Biochemist: The target is a MoaD/ThiS family protein from a Chloroflexota bacterium.

Target sequence: MVKLILREKEYEVKPGMTLLSALQKISVIPESVIATRDGEMILDDEILKDGDVVKLIAVISGGDSFTTKDTKGH

Starting nanobody, numbered sequentially: QVQLVESGGGLVQPGGRLRLSCAASGFTSDRYIMQWYRQSPGTERELVAAIKVSIGYTDYGDSVKGRFTISRDNAKTTVYLEMNSLKPEDTATYYCSAKYRGNRYWGRGTQVTVSS

This is the structural model for those sequences.
């Protein structure tokens, strides 16, 4: 099984699906989170393998530092 | 077809500043992660900073938090690493890396030397 962790909640999905499919299955908007595995960011096309632990970090927060250093907010 | 070209390395005194650039070409979308790694002789390559280019989310290695800033230009084709308060232990070859469509790409690296 693959484990996805968002805040204090844990979800399990079958291996072999993409991160995008896993997020949709647990009803998480892909654009609302950053996914990491083994300390590295992964993209939504990443295939999840048996034993993977994916930490999800919510990115919707006011005044986050990455927003102020990004020019997309124009 | 993807190419990553680093620039901006050099020799600087402790406490100094440098700005590295990574020019990327060959991507057809903004769905990629750009990363800076560094490596000193006799050590393993270390992740320094990363940015998810589509949304601008950044992350940093513990040893550089508060001193280094990763950013991108408006066109999302160049990623920068602004390095402040440089220390001798920051001396390394700095590599630009990208994750895109299931592949990882590397630049050839740029040398940063922090010495008096």
């Amino acid at each position: 099984m693959v484990k996805l962790i968002l805040r204090e909640k844990e979800y399990e999905v079958k291996p072999g699906m993409t991160l995008l499919s896993a997020l949709q299955k647990i009803s998480v908007i892909p654009e609302s989170v950053i996914a990491t595995r083994d300390g590295e960011m992964i993209l939504d096309d990443e295939i999840l393998k048996d034993g993977d632990v994916v930490k999800l970090i919510a990115v919707i927060s006011g005044g986050d530092s990455f927003t102020t250093k990004d020019t997309k907010g124009h | 077809q993807v190419q990553l070209v680093e620039s901006g390395g050099g020799l600087v005194q402790p406490g100094g500043r440098l700005r590295l650039s990574c020019a990327a070409s060959g991507f057809t979308s903004d769905r990629y992660i750009m990363q800076w790694y560094r490596q000193s002789p006799g050590t393993e390559r270390e992740l320094v900073a990363a940015i998810k280019v589509s949304i601008g989310y950044t992350d940093y290695g513990d040893s550089v938090k508060g001193r280094f800033t990763i950013s991108r230009d408006n066109a999302k084709t160049t990623v920068y690493l602004e390095m402040n308060s440089l220390k001798p232990e920051d001396t390394a070859t700095y590599y630009c890396s990208a994750k895109y469509r299931g592949n990882r790409y590397w630049g050839r690296g740029t040398q940063v030397t922090v010495s008096s």

Structural biologist: Every structure and binding outcome here is computed rather than measured.

Biochemist: What does Ala50Trp/Tyr57Leu do in the binder's CDR2?

Structural biologist: Predicted binding is greatly reduced, and no reliable pose emerges. In the starting design, our reference, Tyr57 packs against the target's Ile34, Met41, Val59 and Phe66, while Ala50 grazes target Met41. Leucine may cover too little of that hydrophobic patch, or tryptophan may crowd it.

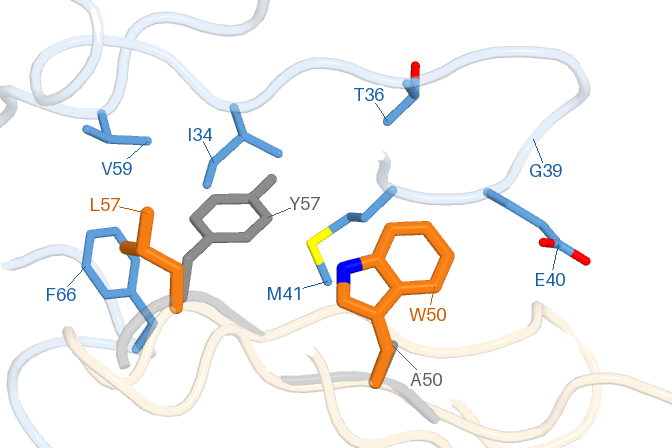
Ala50Trp/Tyr57Leu is overlaid on the reference pose, with old side chains gray, new ones orange and target residues, including Ile34, Met41 and Val59, blue. The close-ups each come from a single predicted structure, whose polar contacts are dashed; the text follows the consensus of the predictions, so the two can differ.

Biochemist: And Gly56Phe/Tyr57Lys, in the same loop?

Structural biologist: Predicted binding is far weaker, again without a dependable pose. Lysine puts a charge where the ring meets hydrophobic side chains, and phenylalanine adds bulk where glycine just brushes target Phe66. Either could be responsible.

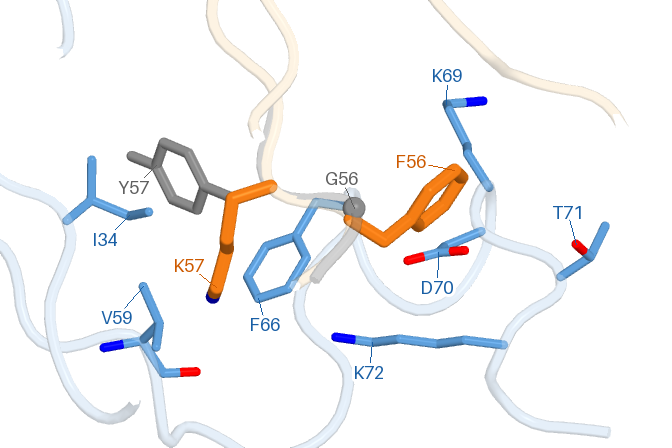
Gly56Phe/Tyr57Lys is overlaid on the reference pose near target Ile34, Val59 and Phe66.

Biochemist: What about Gly56Ser/Lys99Phe, which reaches into CDR3?

Structural biologist: It sharply reduces predicted binding and leaves the docking uncertain. Binder Lys99 forms a salt bridge with target Glu40 and a hydrogen bond to the backbone of target Met41. Phenylalanine's ring can supply neither, though the serine may contribute too.

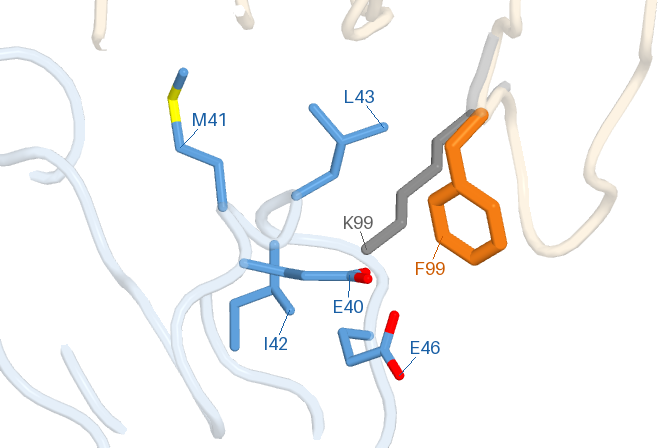
Lys99Phe is overlaid on the reference pose near target Glu40 and Met41.

Biochemist: How does Arg31Asn/Gly102Arg, in CDR1 and CDR3, fare?

Structural biologist: Predicted binding is improved, so this becomes the reference. Asn31 replaces a salt bridge to target Asp44 with a hydrogen bond. Where glycine hardly reaches target Asp45, Arg102 hydrogen-bonds to its backbone and packs against both it and target Ile47. That added reach plausibly helps, although the edits come together and binder Ile55 loses its packing on target Ile34.

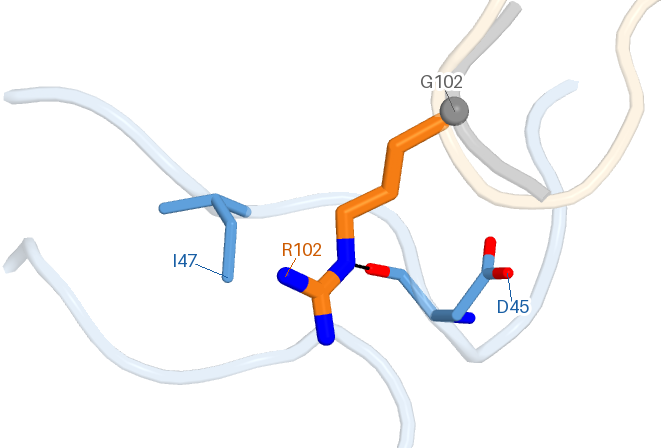
Gly102Arg is shown with target Asp45 and Ile47.

Biochemist: What happens with Asn31Asp/Lys52His?

Structural biologist: Predicted binding is much weaker. The pose shifts, with His52 in CDR2 packing on target Ile34 and Leu43, which lysine only skims, and binder Tyr57 reaching target Ile57. But Asp31 loses the hydrogen bond to target Asp44, and the two negative charges may repel.

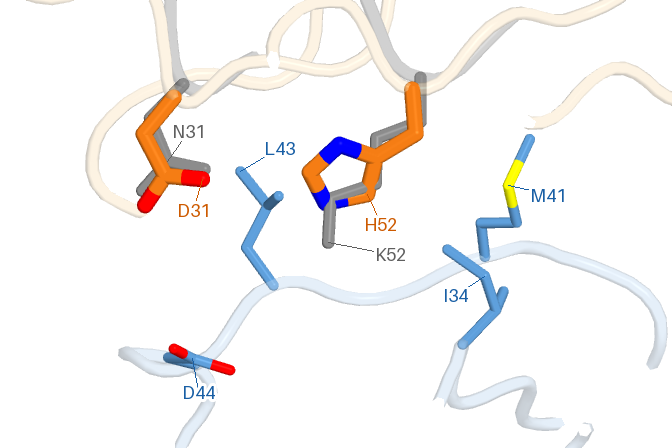
Asn31Asp/Lys52His is shown with target Ile34, Leu43 and Asp44.

Biochemist: And Ile55Phe/Thr58Asn in CDR2?

Structural biologist: Predicted binding is reduced. Phe55 packs against target Glu31 and Ile34, more contact than isoleucine makes, while binder position 58 has no consistent contact either way. These contacts do not explain the loss.

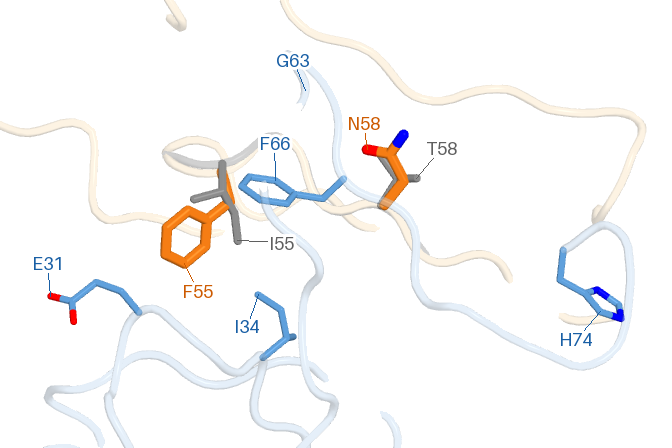
Ile55Phe/Thr58Asn is shown with target Glu31 and Ile34.

Biochemist: What comes of Tyr57Trp/Lys99Gly?

Structural biologist: A large reduction in predicted binding, with no trustworthy pose. Glycine removes the side chain that hydrogen-bonds to the backbone of target Met41, and tryptophan may fit the hydrophobic patch less well than tyrosine. Their effects cannot be separated.

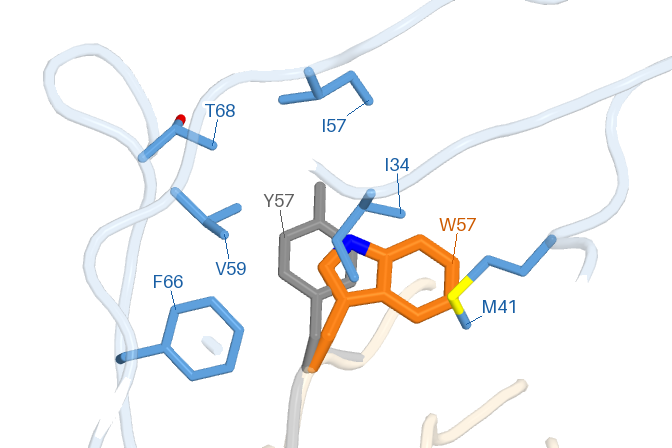
Tyr57Trp is overlaid on the reference pose near target Ile34, Met41 and Val59.

Biochemist: How about Tyr57Val/Arg101Gln?

Structural biologist: Predicted binding is weaker. Val57 keeps target Ile34 and touches Phe66, but gives up Met41 and Val59. Position 101 in CDR3 only grazes target Asp45 with either residue, so lost hydrophobic coverage is the likelier cause, though a positive charge also disappears.

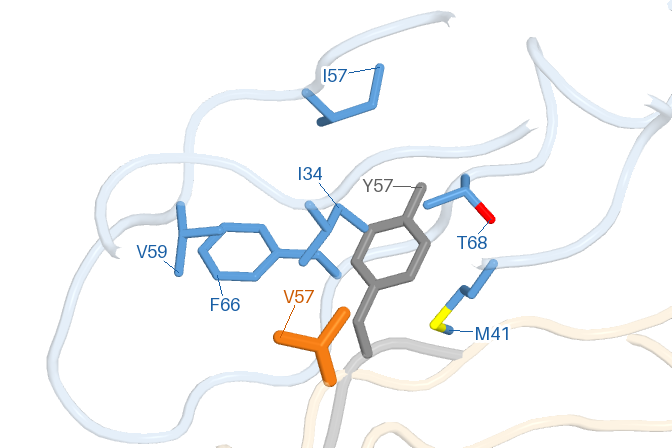
Tyr57Val is shown with target Ile34, Met41, Val59 and Phe66.

Biochemist: What does Gly56Ile/Arg102Lys give?

Structural biologist: Far weaker predicted binding. Lys102 still packs on target Asp45, with a backbone hydrogen bond, but loses Ile47. Ile56 gains a contact with target Lys72, and the pose moves, bringing binder Lys52 and Ile55 against target Ile34. Those additions evidently do not compensate.

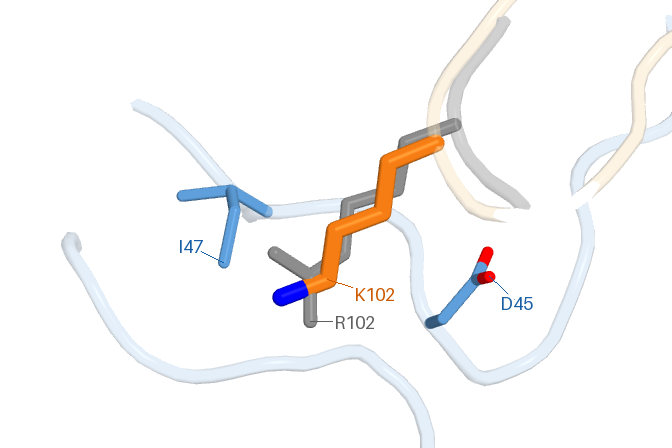
Arg102Lys is shown with target Asp45 and Ile47.

Biochemist: And Tyr32Leu/Arg102Lys?

Structural biologist: This reduces predicted binding. Position 32 in CDR1 just brushes target Leu43 before and after. Lys102 again misses target Ile47, and binder Asn31 loses its hydrogen bond to target Asp44. Both lysine variants suggest that arginine's longer, flat-ended side chain matters beyond its charge.

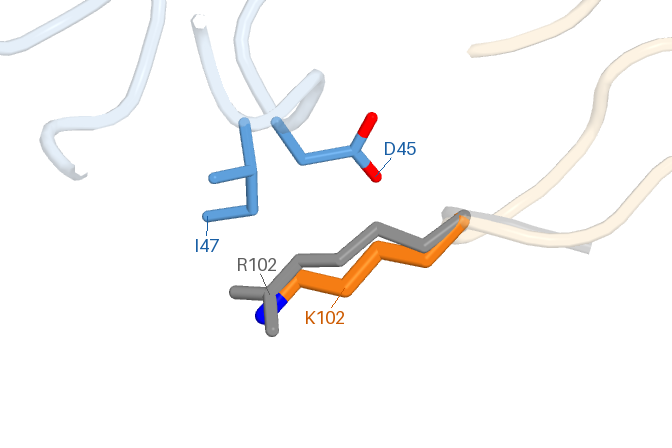
Arg102Lys is drawn beside target Asp45 and Ile47.

Biochemist: What about Lys99Gln/Arg102Leu, both in CDR3?

Structural biologist: Predicted binding is reduced by a wide margin. Gln99 preserves the hydrogen bond to the backbone of target Met41. Leu102 packs on target Asp45 but loses the hydrogen bond there and the Ile47 contact, and binder Asn31 lets go of target Asp44. Removing two positive charges beside an acidic surface probably adds to the cost.

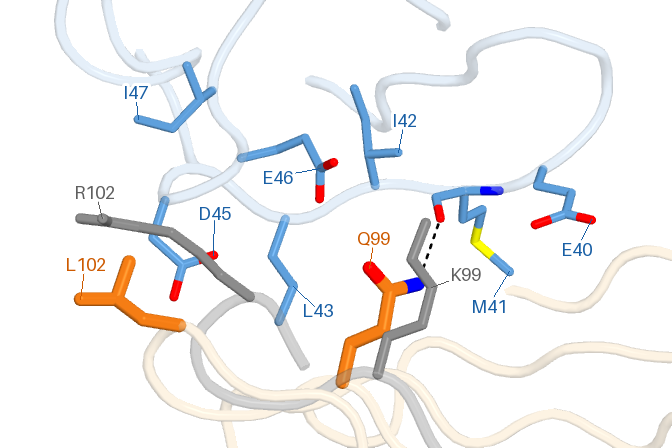
Lys99Gln/Arg102Leu is shown with target Glu40, Met41, Asp45 and Ile47.

Biochemist: How does Ile51Leu/Ile55Met in CDR2 compare?

Structural biologist: Predicted binding is stronger, making this the new reference. Met55 packs against target Ile34 and Val59, where isoleucine only skims Ile34, and binder Lys52 now rests on target Met41. Leu51 remains marginal to the interface. Flexible methionine may settle onto the patch more easily than branched isoleucine or rigid phenylalanine.

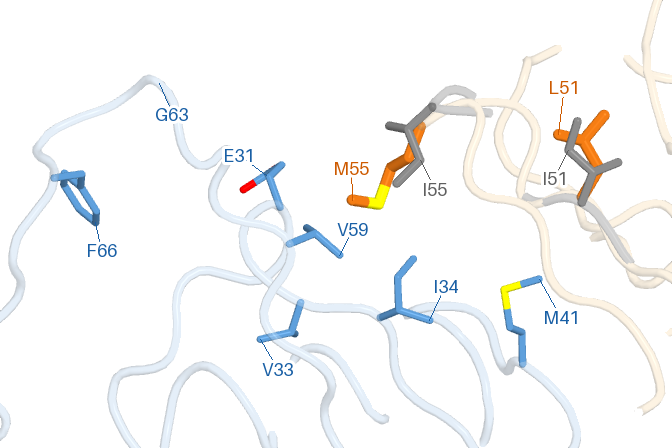
Ile51Leu/Ile55Met is shown with target Ile34, Met41 and Val59.

Biochemist: And Asn31Phe/Gln35Tyr in CDR1?

Structural biologist: Predicted binding is much reduced, and the binder finds no convincing placement. Phenylalanine cannot keep the hydrogen bond to target Asp44, and tyrosine may be too bulky where glutamine lightly touches target Glu40.

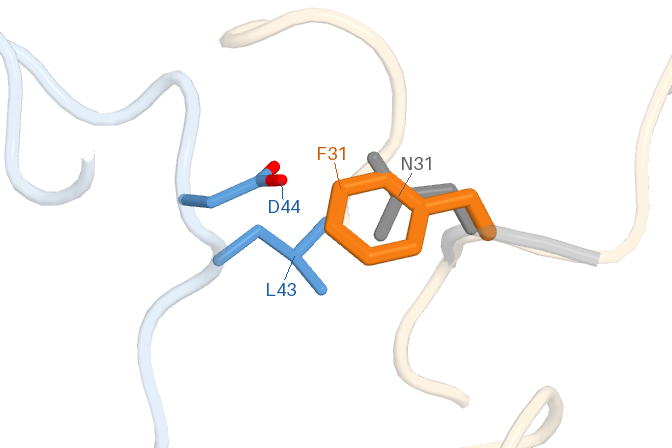
Asn31Phe is overlaid on the reference pose near target Leu43 and Asp44.

Biochemist: What does Asn31Val/Asp59Glu do?

Structural biologist: It makes predicted binding far weaker. Val31 loses the hydrogen bond to target Asp44 and merely grazes Leu43. Glu59 in CDR2 packs on target Met41 more than aspartate does, but that may bring a charge too close to a hydrophobic surface.

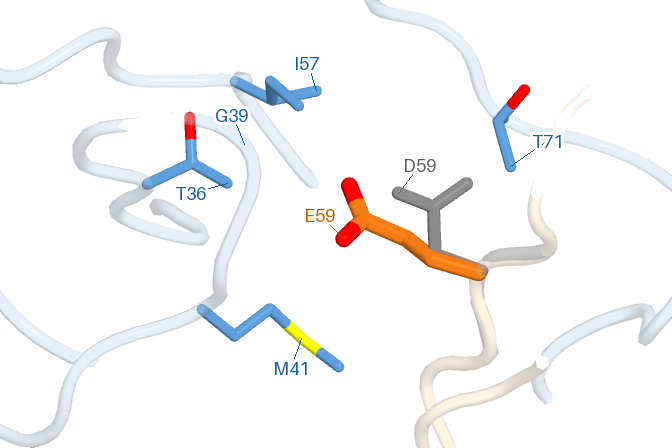
Asp59Glu is shown near target Met41 and Ile57, with the old binder laid onto the new pose.

Biochemist: How about Tyr57Arg/Asp59Gly?

Structural biologist: Predicted binding is heavily reduced, with no settled pose. Binder Asp59 makes little contact, so suspicion falls on trading the ring that covers target Ile34, Met41 and Val59 for a charged chain. Glycine could also loosen the binder's backbone.

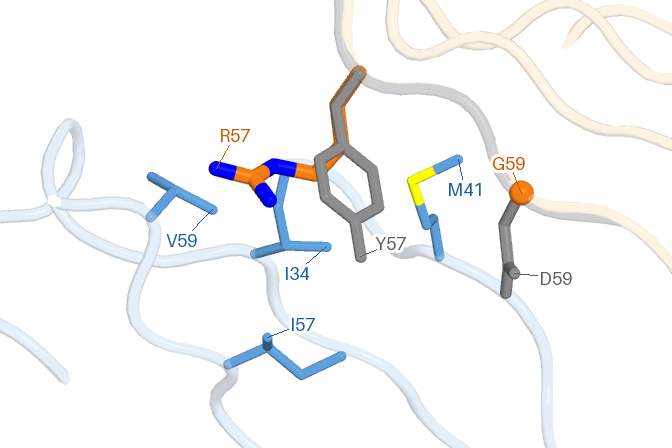
Tyr57Arg/Asp59Gly is overlaid on the reference pose near target Ile34, Met41 and Val59.

Biochemist: And Asn31Arg/Met55Ile, restoring two starting residues?

Structural biologist: Predicted binding is weaker. Ile55 keeps target Ile34 but loses Val59. Arg31 only brushes target Leu43, without recovering its original salt bridge to Asp44. The result supports asparagine and methionine as a pair.

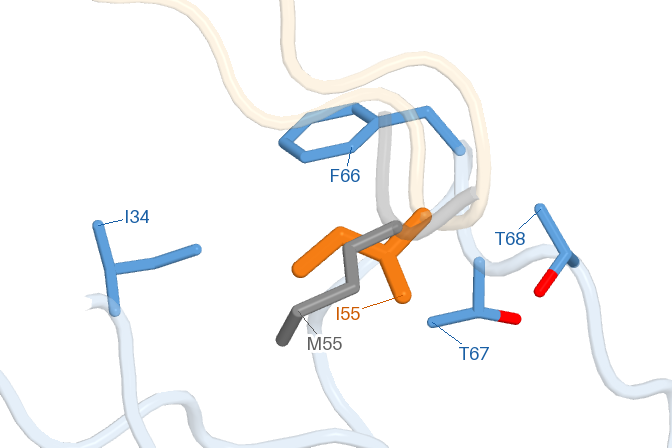
Met55Ile is shown near target Ile34 and Phe66, with the old binder laid onto the new pose.

Biochemist: What happens with Tyr32Ile/Arg104Lys?

Structural biologist: Predicted binding is improved, and both edits join the reference. Lys104 in CDR3 keeps arginine's salt bridge to target Glu40, and Ile32 touches target Leu43 as lightly as tyrosine does. The contacts leave this gain unexplained.

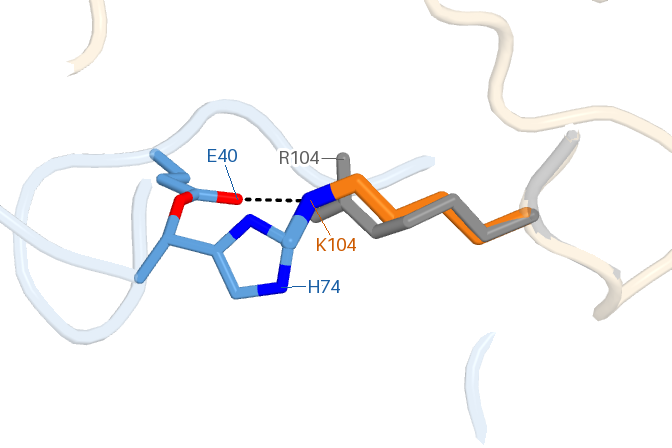
Arg104Lys is shown near target Glu40, with the old binder laid onto the new pose.

Biochemist: And Met34Val/Gln35Asn in CDR1?

Structural biologist: Predicted binding is essentially unchanged, so the reference stays. Binder position 34 has no steady contact either way. Asn35 gives up a faint touch on target Glu40, while the binder's framework Tyr37 gains packing there.

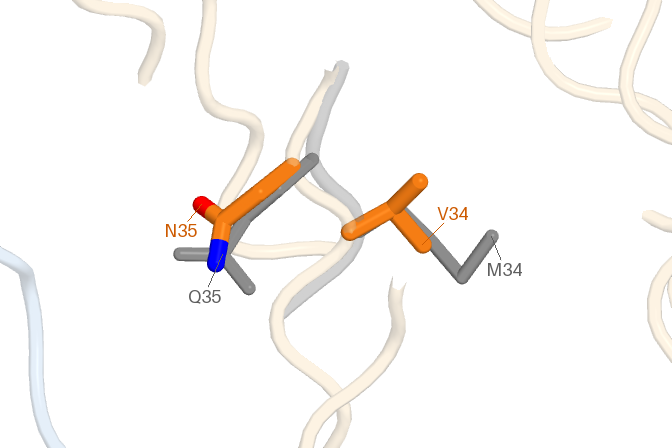
Met34Val/Gln35Asn is shown with the old binder laid onto the new pose and no target residue close enough to draw.

Biochemist: What about Lys52Gly/Asp59Glu?

Structural biologist: Predicted binding is far weaker, and the pose is unreliable. Glycine removes the side chain that packs on target Met41. Binder Asp59 has no steady contact, but glutamate there has now appeared in two much weaker variants, so it may share the blame.

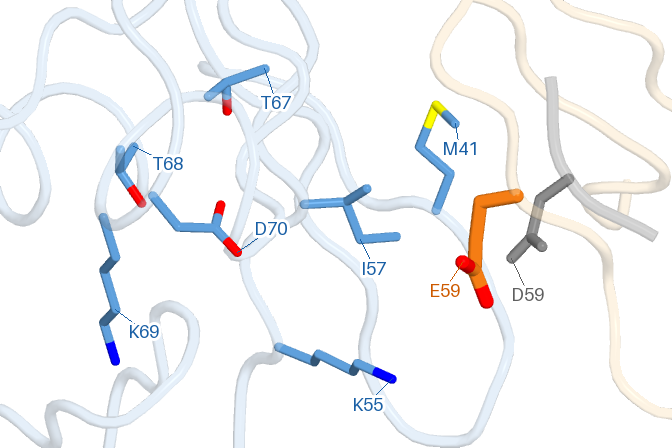
Asp59Glu is shown with target Met41, Lys55 and Ile57.

Biochemist: Which design comes out best overall?

Structural biologist: The one carrying Arg31Asn/Tyr32Ile/Ile51Leu/Ile55Met/Gly102Arg/Arg104Lys. Its predicted binding is far stronger than the starting design's, and its interface is confidently modelled.

Final sequence: QVQLVESGGGLVQPGGRLRLSCAASGFTSDNIIMQWYRQSPGTERELVAALKVSMGYTDYGDSVKGRFTISRDNAKTTVYLEMNSLKPEDTATYYCSAKYRRNKYWGRGTQVTVSS

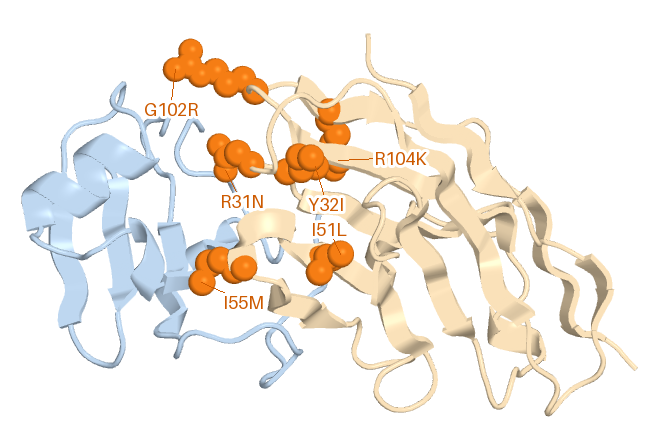
The final complex has the target in pale blue, the binder in pale orange and side chains that differ from the start as orange spheres.

Biochemist: So what does this target want from a binder?

Structural biologist: The predictions favor covering its hydrophobic surface and pairing the acidic residues alongside. Binder Tyr57 spans target Ile34, Met41 and Val59, supported by flexible Met55 on Ile34 and the long chain of Lys52 on Met41. Binder Ile33, never varied, packs on target Met41, Ile42 and Leu43.

On the acidic side, they favor positive residues at binder positions 99 and 104, both lysines here, for target Glu40, which also takes a hydrogen bond from binder Tyr37. Arginine at 102 reaches target Asp45 and Ile47, and a small, neutral hydrogen-bond donor at 31 suits target Asp44.

They disfavor replacing binder Tyr57, Lys99 or Arg102, putting acidic or hydrophobic residues at 31, removing the side chain at 52, enlarging Gly56 or lengthening Asp59. Because the edits come in pairs, each preference is an inference, and extra contact alone does not ensure stronger predicted binding.